# An antibody Fv at the helix and strand surface of a DUF3892 protein

The surface covered by the antibody comprised a helix, the loop that followed it, parts of the neighbouring strands and the amino terminus of a bacterial DUF3892 domain-containing protein. The binder was an Fv, made up of the variable domains of a heavy chain (HC) and a light chain (LC). No measurements entered this work, and every structure and effect on binding was predicted.

Target sequence: MAIRITCINKDNGFHENPNLAITHLGWIGEDGNTGKSTRLEIYNWIKNKKGEAYVADIYGNRAKVITAETYNGTQYLKTEADHSTKNNLLSLPECN

Starting Fv: VH: EVTLKESGPALVKPTQTLTLTCTFSGFSIGTNSVDAGWIRQPPGKALEWLANIYMWGLKEYNPSLKNRLTISKDTSKNQVVLTMTNMDPVDTATYYCARLIDFVIAVWGQGTMVTVSS VL: DIQMTQSPSSLSASVGDRVTITCLASEDIDNKLAWYQQKPGKAPKLLIYAASTLQSGVPSRFSGSGSGTDYTLTISSLQPEDFATYYCQQYWSYTDTFGGGTKVEIK

Modelled complex:
Amino acid sequence: MAIRITCINKDNGFHENPNLAITHLGWIGEDGNTGKSTRLEIYNWIKNKKGEAYVADIYGNRAKVITAETYNGTQYLKTEADHSTKNNLLSLPECN
Amino acid sequence: EVTLKESGPALVKPTQTLTLTCTFSGFSIGTNSVDAGWIRQPPGKALEWLANIYMWGLKEYNPSLKNRLTISKDTSKNQVVLTMTNMDPVDTATYYCARLIDFVIAVWGQGTMVTVSS
Amino acid sequence: DIQMTQSPSSLSASVGDRVTITCLASEDIDNKLAWYQQKPGKAPKLLIYAASTLQSGVPSRFSGSGSGTDYTLTISSLQPEDFATYYCQQYWSYTDTFGGGTKVEIK
């Protein structure tokens, strides 16, 4: 089962890695169920429950969302490197 | 101490819809993060997982039963609810609710026996 | 869908025996394996999670081991209160699945 990430919320903090500003992510499941979840909830689901998440552009090209950690151990999400650079999380609109 | 108690009908006729509730005690599911699930066990048989609901709203269902199952939370009543449609005598089982911690069933309810017969 | 094959389905043992129960997963489950004990007429109880981590309050005669697809529950010296049915469960994939159970009976 996969979810599509549709929007993000960011904090007003100063971050060397801009992905760390992401606090919440909006999503839609294959069944049409929607939600908004913390970065860590989605991180743990991908990392520890074999969760699948992606972003998509208007043409349907997908980029997989993967887990990552900073050298200090801060857990965050990013898109996996692929053939499309336009599917990163930071390009998504703000969640309402 | 957190405890879970299942409630619902003991007897259901074939084709009817079963609604089971799991009431949490000692813990508010509206103010605390909770993951929950449902498991059943036919008499004398193995455990069968039915559904999970995560605190962040994701729902997961047993694929063999997904068209018949709905799981939800009612935070105003401190309950997790399971609905199962089109009941059949093979669905006769003890139904358990569960609290999940880190995806593991950490706490089981006492179970409620549901018999499906004419 | 990850299938769990638990063996044996039943065994008879005496107090003091070493008991070993195995669980085979159809694919690697990343140590996301739990063991439960169920006594007749009672709800199951968590014994072990993460393949080898003992749940609080569980006697140290219970241990879990294994990795990948092969997992084992061991009771080092069986006690009278240990006669029960034991279930493994994978919680790695979104479709949680249980083994078929192992009934441990007094000989």
């Amino acid at each position: 089962m996969a979810i599509r990430i549709t929007c993000i919320n960011k904090d007003n903090g100063f971050h060397e890695n801009p992905n760390l500003a992401i606090t919440h992510l909006g999503w839609i499941g294959e069944d049409g169920n929607t939600g908004k979840s913390t970065r860590l909830e989605i991180y743990n689901w991908i990392k520890n429950k074999k969760g699948e998440a992606y972003v998509a552009d208007i043409y349907g090209n997908r980029a997989k969302v993967i887990t990552a950690e900073t050298y200090n151990g801060t857990q965050y999400l990013k898109t996996e490197a692929d053939h499309s650079t336009k599917n990163n999380l930071l390009s998504l609109p703000e969640c309402n | 101490e957190v405890t879970l108690k299942e409630s619902g009908p003991a007897l259901v006729k074939p084709t009817q819809t079963l609604t089971l509730t799991c009431t949490f005690s000692g813990f508010s599911i509206g103010t605390n993060s909770v993951d929950a699930g449902w498991i059943r066990q036919p008499p004398g048989k193995a455990l069968e997982w039915l559904a999970n609901i995560y605190m962040w709203g994701l729902k997961e269902y047993n694929p063999s039963l997904k068209n018949r199952l709905t799981i939800s939370k009612d935070t105003s009543k401190n309950q997790v609810v399971l609905t199962m449609t089109n009941m059949d005598p093979v669905d006769t089982a003890t139904y358990y609710c569960a609290r999940l911690i880190d995806f593991v069933i950490a706490v089981w309810g006492q179970g409620t026996m549901v018999t499906v017969s004419s | 869908d990850i299938q769990m094959t638990q063996s044996p389905s039943s065994l008879s043992a005496s107090v003091g025996d070493r008991v070993t129960i195995t669980c085979l997963a159809s694919e690697d489950i990343d140590n996301k394996l739990a063991w439960y004990q169920q006594k007749p007429g009672k709800a199951p109880k968590l014994l072990i999670y993460a393949a080898s981590t003992l749940q609080s309050g569980v006697p140290s005669r219970f241990s879990g081991s294994g990795s990948g697809t092969d997992y084992t529950l061991t009771i080092s010296s069986l006690q009278p209160e240990d006669f029960a049915t034991y279930y493994c469960q994978q919680y790695w994939s979104y479709t949680d699945t249980f083994g078929g159970g192992t009934k441990v009976e007094i000989k």

Residues were numbered sequentially along each chain, without an antibody numbering scheme. Binder residues carry the prefix HC or LC, and those without a prefix belong to the target. Each mutant was made from, and compared with, the best design available at that point, termed the parent sequence.

In the starting model, the second heavy-chain complementarity-determining region (CDR-H2) lay across the strand residues W27, N33 and S37 and the helix residues E41 and W45. CDR-H3 met the helix at N44, N48 and K49, while CDR-L1 and CDR-L3 gathered around its end and the adjoining loop residue K50.

## The light-chain loops and CDR-H2

On a first assessment, LC D96T appeared to hurt predicted binding severely. In the parent sequence this CDR-L3 aspartate formed a salt bridge with K49, whereas the mutant could not be placed reliably on the target. Threonine can form hydrogen bonds but carries no charge, so the result suggested that the lysine needed a negative partner at this point. The substitution was discarded.

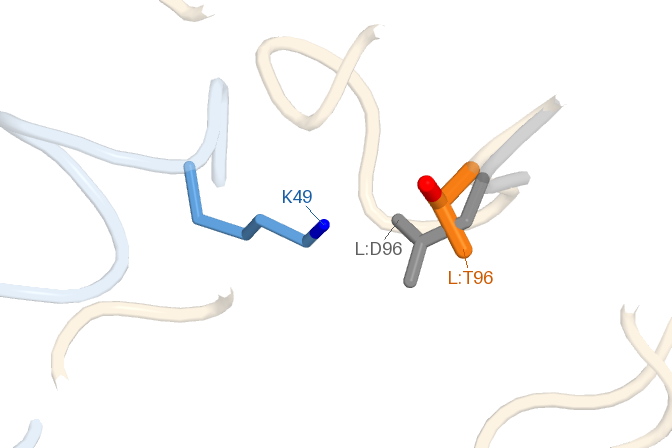
LC D96T beside target K49, with the mutant laid onto the parent's pose and the old side chain in gray, the new one in orange and the target residue in blue. Each close-up shows one of several predicted models, with close polar atoms joined by dashes; the text follows the consensus of the predictions, so the two can differ.

For the pair HC K59I and LC K32N, predicted affinity was greatly diminished relative to the parent sequence, which was retained. HC K59, in CDR-H2, had only grazed M1 and N33, and LC K32, in CDR-L1, had rested against N48. The mutant yielded no dependable binding geometry. Both substitutions replaced a long, positively charged side chain with a shorter neutral one, but the modest original contacts did not explain so large a loss, and neither change could be singled out.

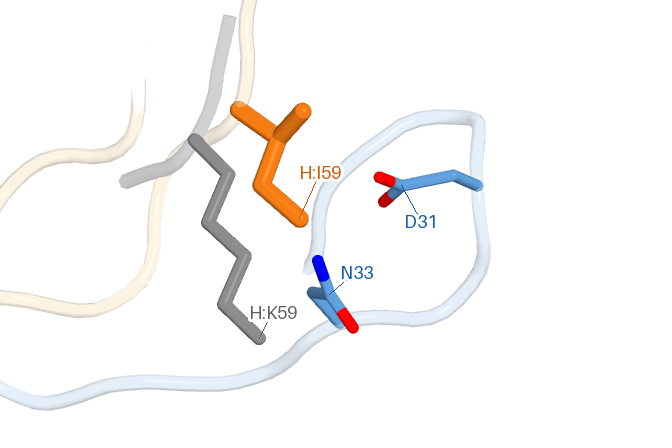
HC K59I with target residues D31 and N33.

With the parent sequence as the baseline, HC W56F sharply lowered computed affinity and was not kept. The CDR-H2 tryptophan had spanned W27 and S37 on the strands and E41 and W45 on the helix. With phenylalanine, the position of the Fv became uncertain. Aromatic character alone was apparently insufficient, perhaps because a single ring could not cover the surface reached by the larger indole.

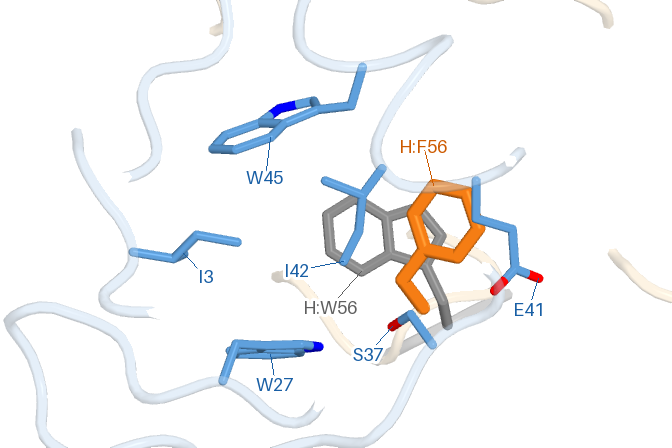
HC W56F laid onto the parent's pose, among target residues including W27, S37, E41 and W45.

When HC Y54H and HC L58F were put into the binder together, predicted affinity fell steeply. Within CDR-H2, HC Y54 had made only marginal contact with K49, while HC L58 had nestled against M1, W27 and W45. No trustworthy complex emerged for the mutant. A rigid phenyl ring may have fitted that hydrophobic patch less well than leucine, although the smaller, more polar histidine could also have been responsible. Neither substitution was carried forward.

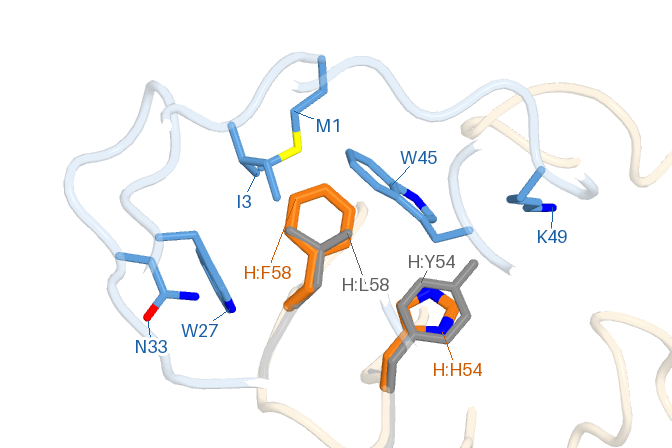
HC L58F and HC Y54H laid onto the parent's pose, with target residues including M1, W27, W45 and K49.

Within the binding loops, the combination of HC G57L and LC Y94W disfavored binding in the model and was rejected. The backbone of HC G57 had hydrogen-bonded to N33, whereas leucine lost that bond and merely brushed W27, N33 and T34. In CDR-L3, tryptophan touched M1 and K49 as lightly as tyrosine had. Nearby, HC W56 lost contact with W27, S37 and E41, while HC S33 gained a hydrogen bond to E41 and HC M55 settled against I42 and W45. This pattern suggested that adding a side chain at the glycine had displaced CDR-H2, with the new contacts failing to compensate, although the substitutions were not tested separately.

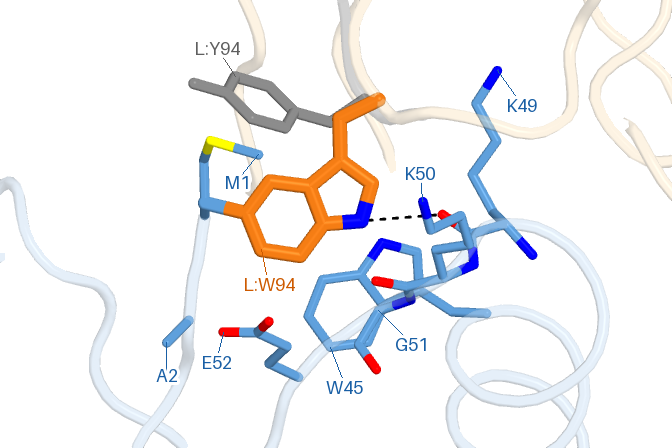
LC Y94W with target residues including M1, W45, K49 and K50.

## The helix face, CDR-H3 and CDR-L3

The mutant carrying HC W56L and HC F103W was predicted to bind far worse than the parent sequence and was set aside. It exchanged the tryptophan that bridged strands and helix for a smaller aliphatic residue, and enlarged the CDR-H3 ring that had lain against N44, N48 and K49. Its own contacts could not be assigned with confidence. Given the result for HC W56F, loss of the indole was a plausible cause, which left the effect of HC F103W unresolved.

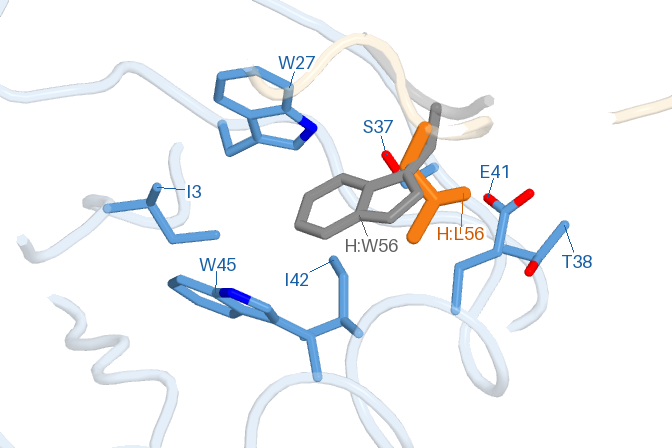
HC W56L laid onto the parent's pose, with target residues including W27, S37, E41 and W45.

LC S93R appeared, on computation, to hurt binding greatly. This CDR-L3 serine had hydrogen-bonded to K49 through a backbone interaction, and the arginine mutant had no well-defined position on the target. That contact alone did not explain the loss, since backbone bonds can survive a change of side chain. Arginine may have crowded the loop or brought unfavorable positive charge close to K49 and K50. Serine was retained.

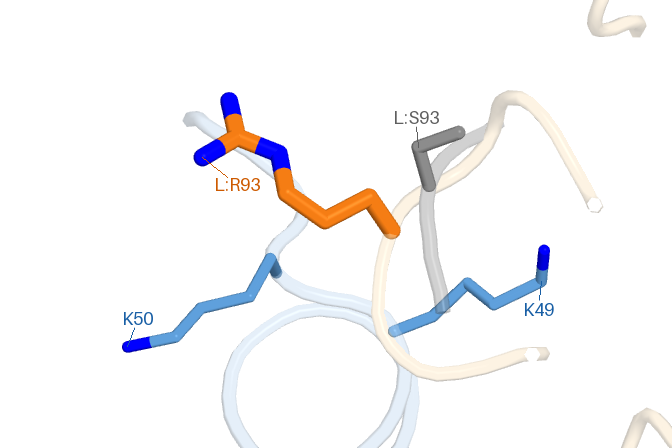
LC S93R with target residues K49 and K50.

Expected affinity was much diminished by HC F103N together with LC K32L, and the parent sequence again stood. HC F103 had covered N44, N48 and K49, with LC K32 also meeting N48, but the mutant gave no credible arrangement of the complex. Asparagine offers little of the flat surface with which a ring can lie along a helix. That deficit may have mattered, although it could not be separated from the loss of the light-chain lysine.

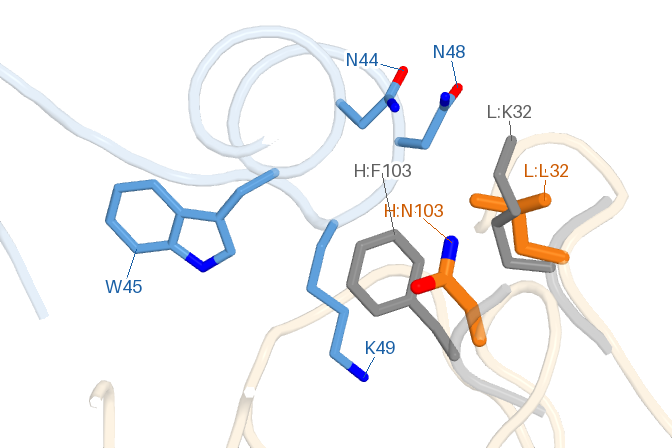
HC F103N and LC K32L laid onto the parent's pose, with target residues N44, W45, N48 and K49.

Against the same baseline, LC Y91R lowered predicted affinity by a wide margin and was dropped. LC Y91 had supplied another backbone hydrogen bond between CDR-L3 and K49, and no reliable binding mode was found after its replacement. As with LC D96T and LC S93R, the loop had become more positive beside a target lysine. Electrostatics offered a common interpretation, though the tyrosine ring might also have supported the shape of the loop.

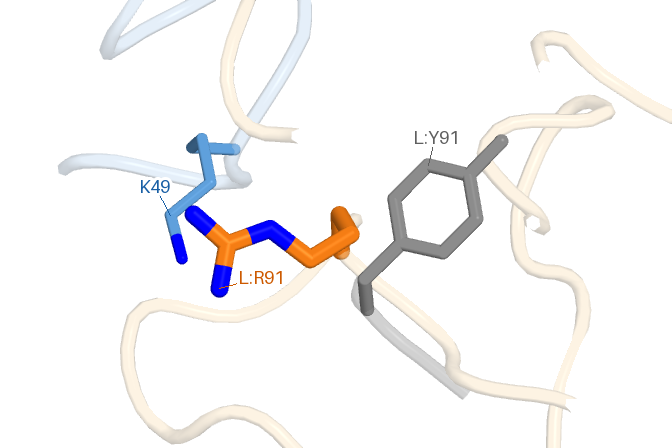
LC Y91R with target residue K49.

When HC F103Y was introduced, predicted affinity rose. Phenylalanine had lain against N44, N48 and K49 without hydrogen bonding. Tyrosine preserved the contact with N48 and K49 and formed hydrogen bonds to N44 and the backbone of W45. The added hydroxyl probably suited this partly polar helix face because it supplied a bonding group without sacrificing the ring. This mutant became the parent sequence.

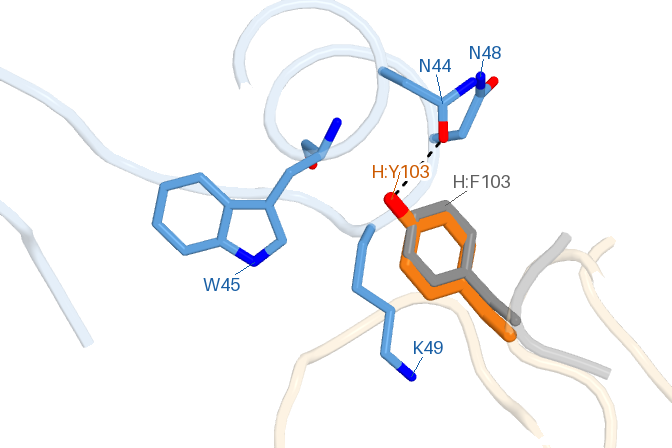
HC F103Y with target residues N44, W45, N48 and K49.

Within CDR-L3, LC Y94Q favored binding in the model. In the parent sequence the tyrosine had simply leaned on M1. Glutamine hydrogen-bonded to the backbones of M1 and K50, lay against M1 and W45, and made a main-chain hydrogen bond with the main chain of K49. Elsewhere, HC K59 came into contact with N33 and LC K32 parted from N48. A flexible amide, able both to donate and to accept hydrogen bonds, seemed better matched to this exposed backbone than tyrosine or the tryptophan tried earlier. The substitution was carried forward with HC F103Y.

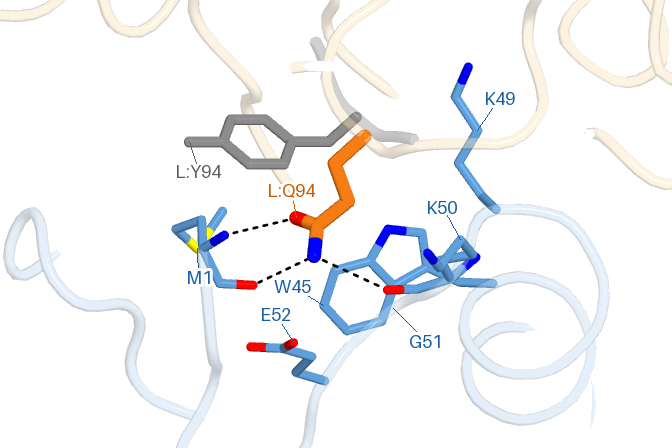
LC Y94Q with target residues including M1, W45, K49 and K50.

The HC Y103Q mutant was expected to bind far worse than this new parent sequence. The tyrosine had retained its hydrogen bond to N44 and its contact with N48 and K49, whereas glutamine left the complex without a convincing geometry. Hydrogen-bonding capacity apparently could not replace the ring at this position, a reading consistent with the earlier mutant containing HC F103N. Tyrosine was kept.

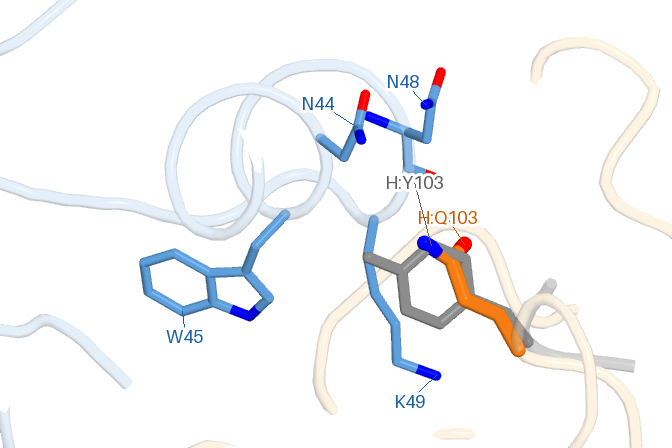
HC Y103Q with target residues N44, W45, N48 and K49.

## From the strands across to the helix

HC Y54L combined with HC G57V seemed to hurt predicted binding severely, and neither was adopted. Leucine kept the tyrosine's faint contact with W45 but not that with K49, while valine exchanged the glycine's backbone hydrogen bond to N33 for contact with W27. HC W56 again lost W27, S37 and E41, as HC S33 bonded to E41 and HC M55 met I42 and W45. The same rearrangement had accompanied HC G57L, which strengthened the inference that glycine allowed CDR-H2 to seat its tryptophan. The share of the loss due to HC Y54L remained unknown.

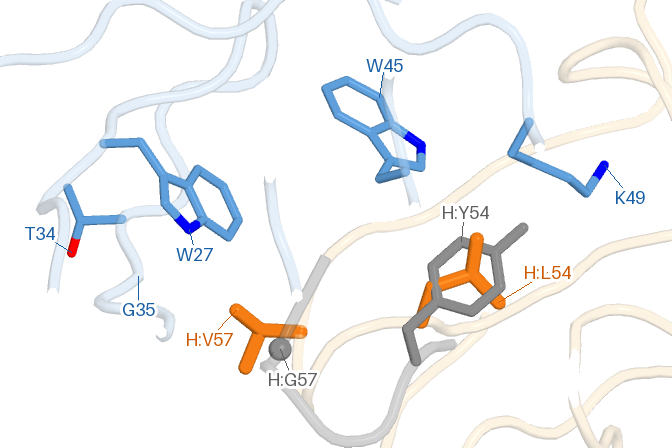
HC G57V and HC Y54L with target residues W27, T34, G35, W45 and K49.

With HC S33K and HC M55Y, computed affinity improved over the parent sequence, and both substitutions were carried forward. HC M55, in CDR-H2, had by then only skimmed E41, whereas tyrosine both lay against this glutamate and hydrogen-bonded to it. Neither serine nor lysine at HC position 33, in CDR-H1, made a persistent target contact. LC Q94 also gained contact with G51, and HC W56 lost contact with I42. The tyrosine hydroxyl, a good donor to a carboxylate, offered the most visible explanation, but a longer-range effect of the lysine could not be excluded.

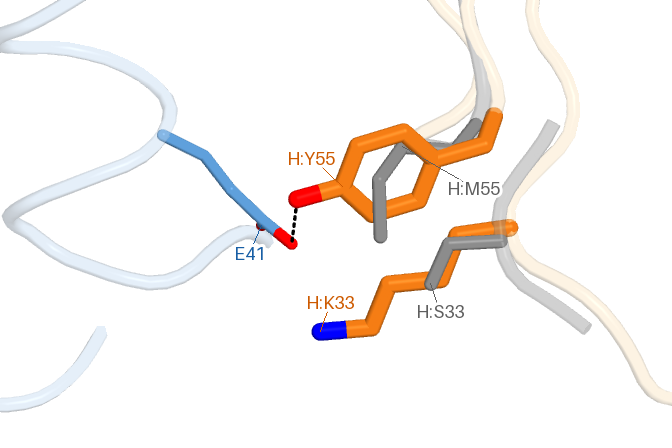
HC M55Y and HC S33K with target residue E41.

Relative to that parent sequence, HC Y103Q with LC Y91D greatly lowered predicted affinity, and the pair was rejected. Glutamine remained against K49 but lost the tyrosine's hydrogen bond to N44 and its contact with N48. Aspartate lost the backbone hydrogen bond made by LC Y91 and approached N48 and K49 only loosely, forming no salt bridge despite its charge. HC Y103Q had already been damaging alone in an earlier background and might have accounted for the result, so the cost of LC Y91D was uncertain.

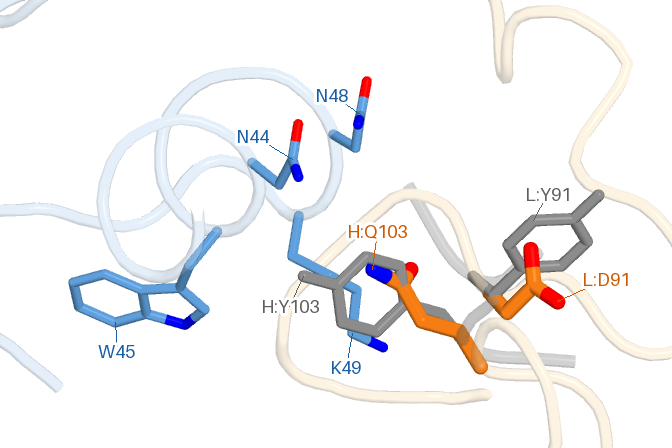
HC Y103Q and LC Y91D with target residues N44, W45, N48 and K49.

## The interface as a whole

The highest-ranked design carried HC S33K, HC M55Y, HC F103Y and LC Y94Q. It was predicted to bind far better than the starting Fv, and its interface was modelled with confidence.

Final Fv: VH: EVTLKESGPALVKPTQTLTLTCTFSGFSIGTNKVDAGWIRQPPGKALEWLANIYYWGLKEYNPSLKNRLTISKDTSKNQVVLTMTNMDPVDTATYYCARLIDYVIAVWGQGTMVTVSS VL: DIQMTQSPSSLSASVGDRVTITCLASEDIDNKLAWYQQKPGKAPKLLIYAASTLQSGVPSRFSGSGSGTDYTLTISSLQPEDFATYYCQQYWSQTDTFGGGTKVEIK

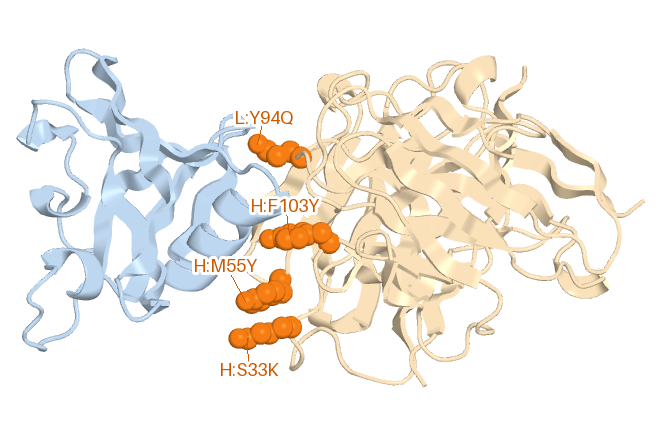
The whole final complex, with the target in pale blue, the binder in pale orange and the side chains that differ from the start as orange spheres.

At the end of the helix, the predictions favored a binder that surrounded K49 with an acidic side chain at LC 96 and backbone hydrogen bonds from LC Y91, LC S93 and LC Q94. Glutamine at LC 94 also engaged the backbones of M1 and K50. LC E27 formed a salt bridge with K50, LC W92 lay against N48 and K50, and HC E60 hydrogen-bonded to W45, although these positions were never varied.

Along the helix face, the predictions favored aromatic rings able to form hydrogen bonds: tyrosine at HC 103 for N44 and, less certainly because it arrived with HC S33K, tyrosine at HC 55 for E41. Over W27 and W45 they favored a large indole at HC 56, with paired substitutions also pointing to glycine at HC 57 and leucine at HC 58.

The changes to avoid, by the same predictions, were removing the acid opposite K49, placing arginine at LC 91 or LC 93, shrinking HC W56, replacing the ring at HC 103 with an amide and, probably, adding a bulky side chain at HC 57.